# Replacing residues in an antibody Fv against a Schaalia sugar transporter

The target comes from the PTS sugar transporter subunit IIBC of Schaalia and may represent a single domain.

Target sequence: MEKEIAQALVDGLGGASNIAEIESCMVRIRVEVHNPLKVNDDALRVGPVIALVRVDEVIQIVAGEASEELAAHMLQLCKAQEENLSSVTAPRHAS

Starting antibody Fv: VH: QVQLKESGPGILQPSQTLSLTCSFSGFSISASGFGASWIRQPSGKGLEWLAHITWEDEETYNPSLKSRLKISKDTSNNQVFLKITSVDTADTATYYCVQYPFYYWGQGTSVTVSS VL: DIVLTQSPGSLAVSLGQRATISCRASESVELYDLDVLHWYQQKPGQPPKLLIYRATKRASGIPDRFSGSGSRTDFTLTINPVEADDVATYYCQQHVNLRYTFGAGTKLEIK

Predicted structure:
């Protein structure tokens, strides 16, 4: 449930390759992206998300109490993609 | 790759309406997060913001000039427009369009209002 | 609207020394915990070029001798060391309410 929402948020932000930093801040998920024009606002309006705020390349997703858990899942998804790209010669384990 | 190009009349006479066009290429101006401003600079002077428009059609204006300004866009032709009514010699300047969020500036178009 | 006051209006600095340019806002330029304050460099006959965005972050291709600092109402652009190529006019700019204002500019010269 939360992992599916987190994947939708990563995809709506333009995918893991478009995400530079993720941070939770109280009731918000603060995401710095490389290209703000790849961010699809409608795709981010899922689950507990009640508002979006854009300040230049920083996208803030207001998800209330869910913000910390979703940010953690989003970070895990981004790190998993980064590890897959850097470990081309090594066998992978299902997570 | 984003490119911006301003176009305008070059020379006007007082009381006419100045019409400016900014043409964008490389992406759609309907994209979420897009914004554009018009900014002018008289020769040897500072920068003066005129108007801004967002992908959601929110419009903001320099309050000292608001009664004479209209910003608009045409997403099917990927263009942003500015009109300035009742021009005077004080409107002589280089006019720039500027893309938000990356802050790309066009090369500018020179406008002279001469009597 | 938010008024940006730059100081000094002009500045002469020896090559290799530090230049410091101030921008003071009449109200906070903070939006959702982010300072919406930017610095531009403009050379004669050219459009302005973004140097620093959101007070402290360097734009792509900008050397690290350019740095921004400050928050809310008081901001500083620092050029250290100053090089001959830095002769230009520098502007601060904010857009907190989608209403853009610029400082009057600071001309940097080599003495």

Numbering runs sequentially along each chain and follows no antibody scheme.

The site combines hydrophobic and charged surfaces. The heavy chain lies against target P36, L37 and D41 in a helical region, while the light chain covers strands bearing target V53, V55 and V58, near R28, R30 and E32. A target loop presents the acidic pair D56 and E57.

All structures and outcomes here are computed predictions, and none has been confirmed by experiment. Each trial is compared with the reference, the best design up to that point.

## Trial 1: light-chain L31S

Light-chain L31, in CDR-L1, rests against target V55. With serine in its place, predicted binding is stronger, and the replacement enters the reference.

Serine only grazes V55, but neighbouring light-chain Y32 now packs against that valine. A polar residue here may leave the tyrosine freer to settle on the hydrophobic surface.

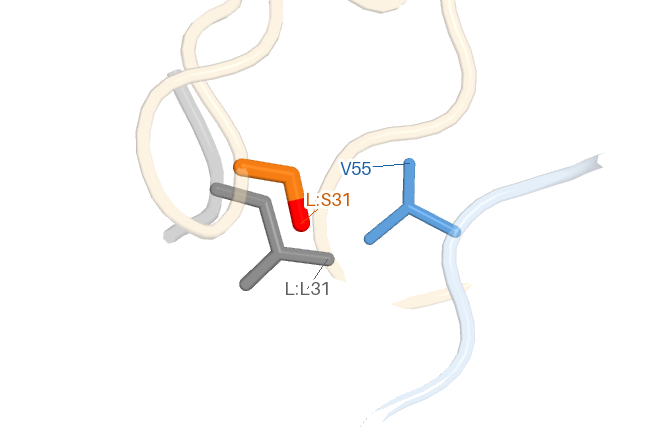
Light-chain L31S beside target V55, with the old side chain in gray, the new one in orange and the target in blue. Dashes in these pictures mark polar contacts in a single prediction; the text goes by what most predictions agree on, which may be fewer bonds.

## Trial 2: light-chain R54A

Light-chain R54, in CDR-L2, forms a salt bridge with target E57. Predicted affinity falls sharply with alanine, so the reference keeps arginine.

The variant cannot be placed reliably on the target. Losing both the charge and the reach needed to meet E57 is a likely cause.

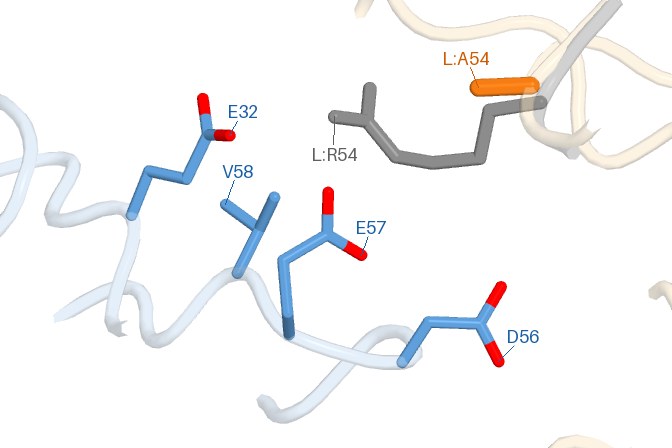
Light-chain R54A, overlaid on the reference pose, with target E32, D56, E57 and V58.

## Trial 3: light-chain R54M

Methionine puts a long, neutral side chain where light-chain R54 pairs with target E57. The variant is a far poorer predicted binder and is set aside.

Again, no dependable binding geometry emerges. Taken with alanine, this suggests that length cannot substitute for arginine's charged head.

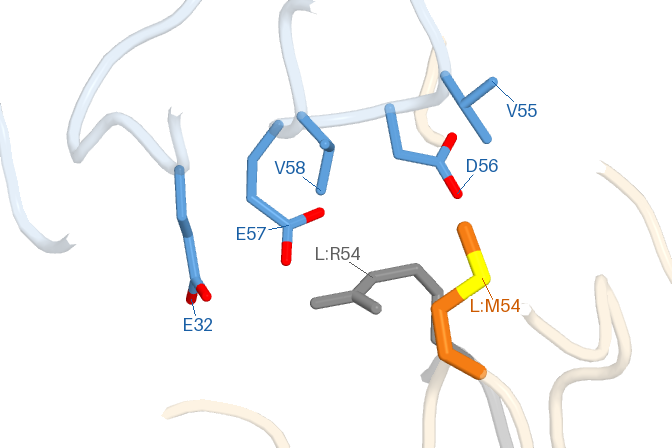
Light-chain R54M, overlaid on the reference pose, with target E32 and V55 through V58.

## Trial 4: light-chain Y32G

Light-chain Y32, in CDR-L1, lies against target V53 and V55 and makes a backbone hydrogen bond to Q60. Glycine is predicted to weaken binding greatly, and tyrosine stays.

The modelled complex is too uncertain to show contacts. Glycine removes the ring that covers the valines and may also loosen the loop.

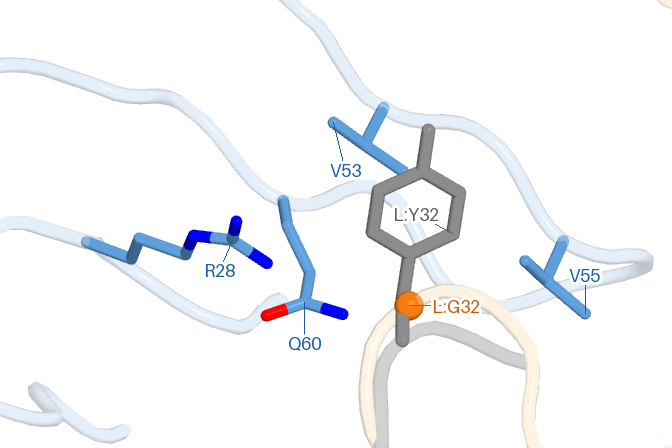
Light-chain Y32G with target R28, V53, V55 and Q60.

## Trial 5: heavy-chain P101F

Heavy-chain P101, in CDR-H3, nestles against target P36, L37 and D56. Predicted affinity decreases steeply with phenylalanine, leaving the reference unchanged.

The variant has no trustworthy placement. Proline is compact and restricts the backbone, so a bulky aromatic group may crowd the site or reshape the loop.

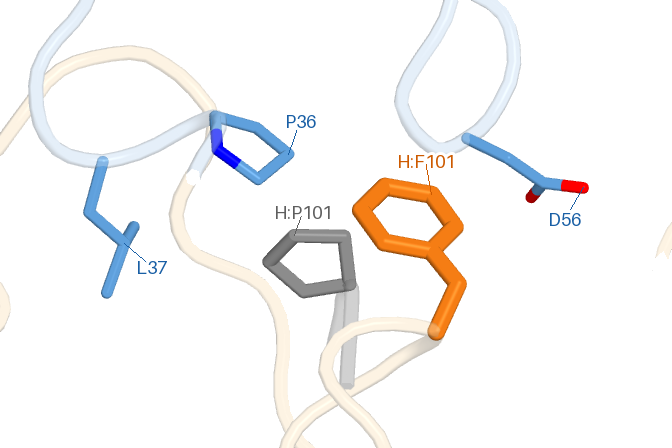
Heavy-chain P101F with target P36, L37 and D56.

## Trial 6: light-chain Y32D

Aspartate replaces light-chain Y32, whose ring covers target V53 and V55. Predicted binding is weaker, and the reference retains tyrosine.

Aspartate gains a salt bridge with target R28 and keeps the V53 contact and the backbone bond to Q60, but loses V55. The new charge pair apparently does not repay the lost aromatic packing, though it costs less than having no side chain.

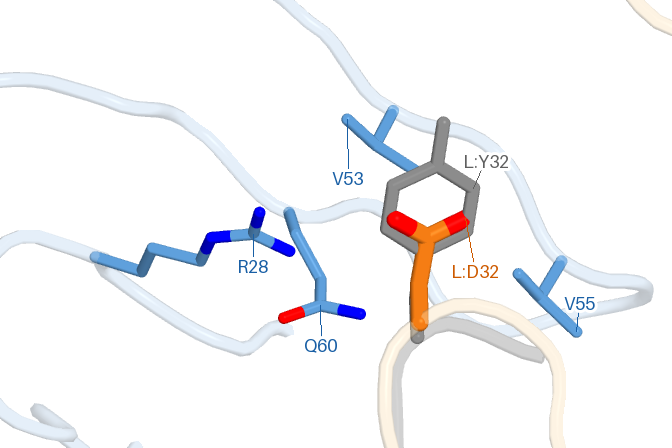
Light-chain Y32D with target R28, V53, V55 and Q60.

## Trial 7: heavy-chain F102R

Heavy-chain F102, in CDR-H3, touches target N35, P36 and L37. Predicted affinity rises with arginine, which is carried forward.

In this model arginine packs only against P36, and heavy-chain P101 loses its contact with target L37. These losses do not explain the gain. A positive charge may suit the generally acidic target, although no salt bridge appears.

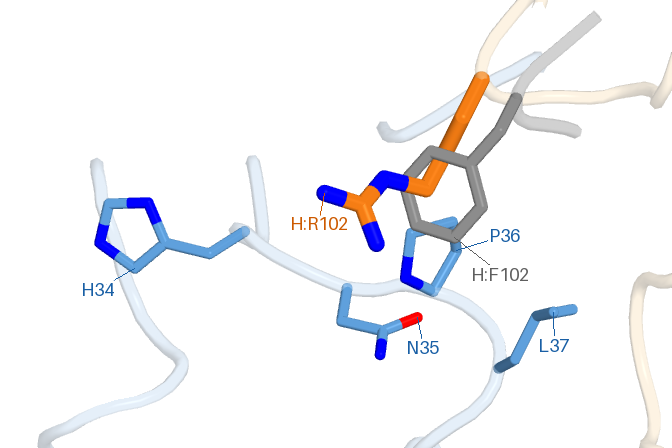
Heavy-chain F102R with target H34, N35, P36 and L37.

## Trial 8: heavy-chain S32D

Heavy-chain S32, in CDR-H1, only brushes target P36, L37, V39 and R54. Aspartate is predicted to strengthen binding and joins the reference.

It packs against target D41 and forms a hydrogen bond to that residue's backbone. This brings negative charges close together, but the better-defined contact seems to outweigh the repulsion.

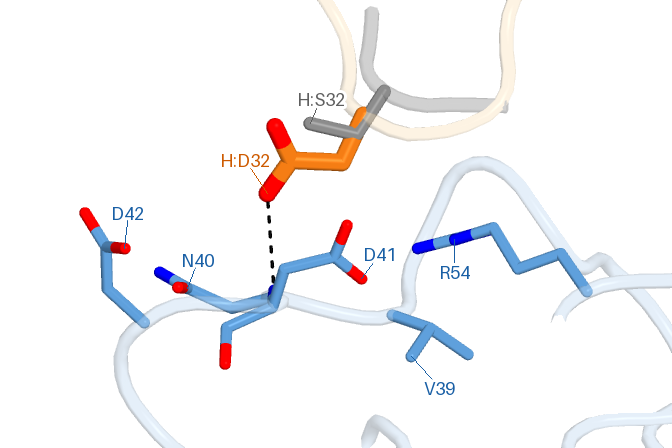
Heavy-chain S32D with target V39, N40, D41, D42 and R54.

## Trial 9: light-chain Y100W

Light-chain Y100, in CDR-L3, makes no consistent contact with the target. The tryptophan variant is a better predicted binder and becomes the reference.

Tryptophan has no lasting target contact either, but other residues shift. Heavy-chain A31 gains packing with target L37, as does light-chain R54 with target D56. Meanwhile, heavy-chain Y100 loses a hydrogen bond to the D56 side chain, and light-chain D33 loses its salt bridge with target R30. The benefit is probably indirect, perhaps through the larger ring adjusting how the loops sit.

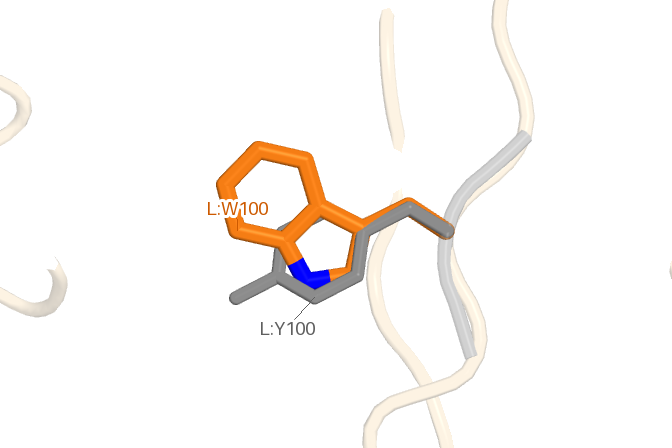
Light-chain Y100W, with no target residue near enough to be drawn.

## Trial 10: light-chain S31Q

Light-chain S31 makes only glancing contact with target V55. Predicted affinity is essentially unchanged with glutamine, so serine remains.

Glutamine also just skims V55. Since polar residues of different lengths perform alike, the earlier gain may owe more to removing leucine than to serine's small size.

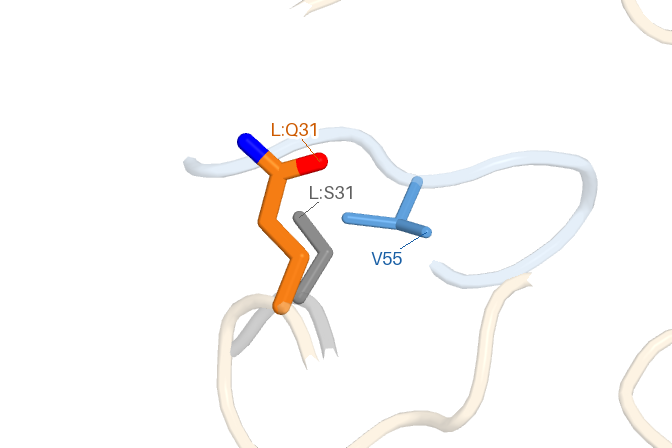
Light-chain S31Q beside target V55.

## Trial 11: heavy-chain F27I

Heavy-chain F27, in CDR-H1, leans on target L37. Isoleucine leaves predicted binding about the same, and the reference keeps phenylalanine.

Isoleucine still meets L37, although heavy-chain A31 no longer does. A hydrophobic side chain seems sufficient here, with or without a ring.

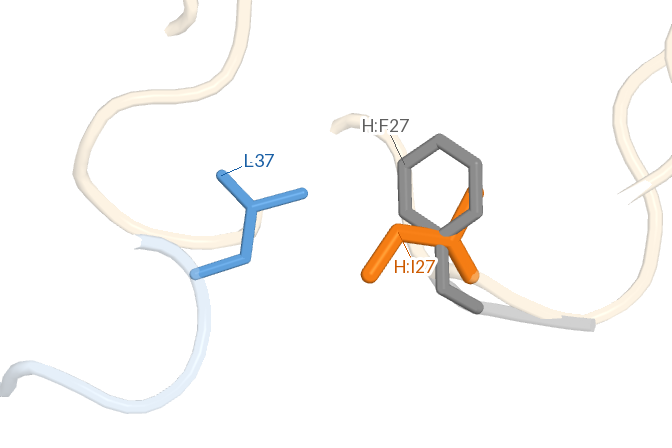
Heavy-chain F27I beside target L37.

## Trial 12: light-chain R54K

In the current reference, light-chain R54 forms salt bridges with target E32 and E57 and packs against D56, E57 and V58. Predicted binding is much weaker with lysine, so arginine stays.

Lysine retains the E57 bridge and the V58 contact but loses the E32 bridge and the remaining packing. Light-chain H38 gains a hydrogen bond to target D56. Charge alone appears insufficient: arginine's broad guanidinium group can probably span the glutamates in a way that lysine, methionine and alanine cannot.

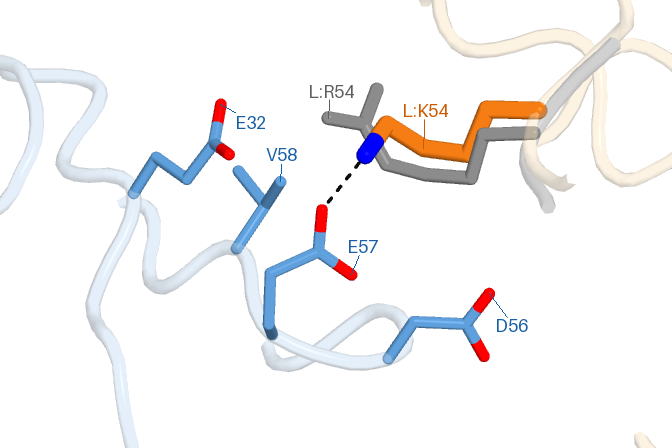
Light-chain R54K with target E32, D56, E57 and V58.

## Trial 13: light-chain H95Y

Light-chain H95, in CDR-L3, packs against target D56 and forms a hydrogen bond with it. With tyrosine, predicted affinity decreases, and the replacement is dropped.

Tyrosine keeps those interactions and adds a hydrogen bond to the D56 backbone, so the contacts do not account for the decline. Its larger ring may fit less comfortably.

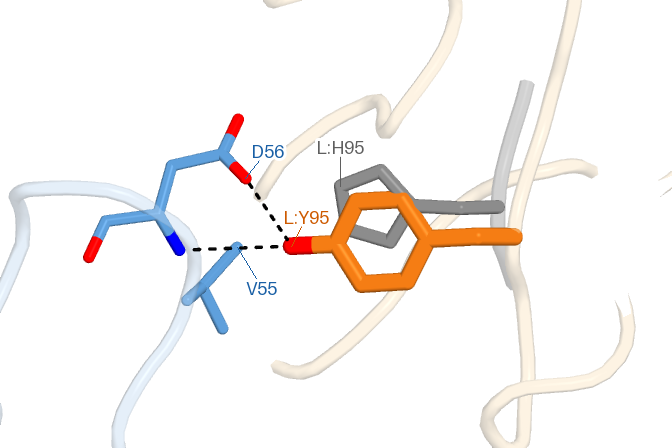
Light-chain H95Y with target V55 and D56.

## Trial 14: heavy-chain Y100K

Heavy-chain Y100, in CDR-H3, rests on target D56 and forms a hydrogen bond to its backbone. Lysine makes a much poorer predicted binder and is not adopted.

A salt bridge with D56 takes the place of those contacts. Heavy-chain R102 also loses the packing it has with target N35 in the current reference, and light-chain R54 loses contact with D56. The tyrosine may support the surrounding interface in a way that flexible lysine cannot.

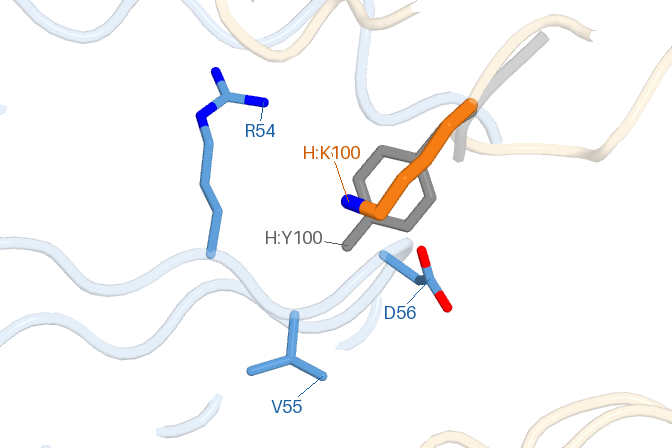
Heavy-chain Y100K with target R54, V55 and D56.

## Trial 15: light-chain L34F

Light-chain L34, in CDR-L1, sits against target V55 and V58. Phenylalanine is predicted to weaken binding, so leucine is retained.

The ring touches V58 but loses V55, while light-chain D33 regains its salt bridge with target R30. Branched leucine probably fits the valines better than a flat ring does.

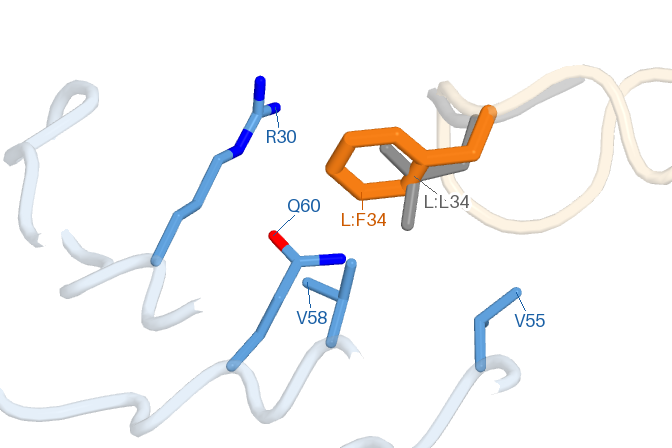
Light-chain L34F with target R30, V55, V58 and Q60.

## The design with light-chain L31S and Y100W and heavy-chain S32D and F102R

The best design overall carries these four replacements. Its predicted binding is far stronger than that of the starting Fv, and its interface is modelled with confidence.

Final sequence: VH: QVQLKESGPGILQPSQTLSLTCSFSGFSISADGFGASWIRQPSGKGLEWLAHITWEDEETYNPSLKSRLKISKDTSNNQVFLKITSVDTADTATYYCVQYPRYYWGQGTSVTVSS VL: DIVLTQSPGSLAVSLGQRATISCRASESVESYDLDVLHWYQQKPGQPPKLLIYRATKRASGIPDRFSGSGSRTDFTLTINPVEADDVATYYCQQHVNLRWTFGAGTKLEIK

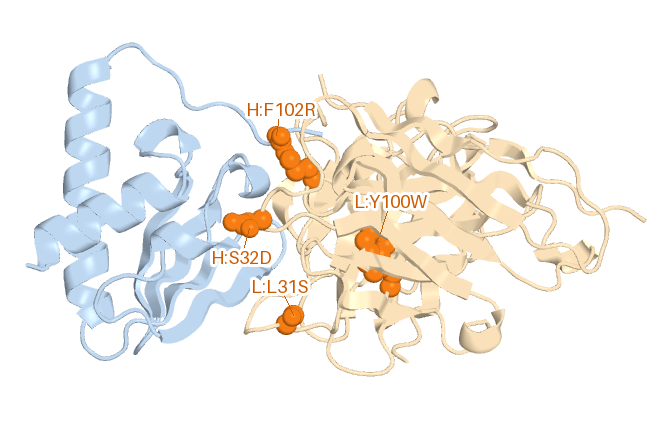
The final complex, with the target in pale blue, the binder in pale orange and the side chains that differ from the start as orange spheres.

## What this target wants from a binder

The predictions favor arginine at light-chain 54 to engage target E32 and E57. Around target D56 they favor tyrosine at heavy-chain 100, histidine at light-chain 95 and compact proline at heavy-chain 101, which also meets target P36 and L37. The target's strand valines are best served by an aromatic tyrosine at light-chain 32 and a branched leucine at light-chain 34.

Around this core, the predictions prefer a polar residue at light-chain 31, aspartate at heavy-chain 32, arginine at heavy-chain 102 and, probably indirectly, tryptophan at light-chain 100. Heavy-chain 27 accepts either hydrophobic residue tried.

They argue against replacing light-chain R54, even with lysine, against stripping the side chain from light-chain 32, and against larger rings at heavy-chain 101 or light-chain 34 and 95. They also disfavor trading a well-packed tyrosine for a salt bridge: on this surface, fit appears to matter more than an added charge pair.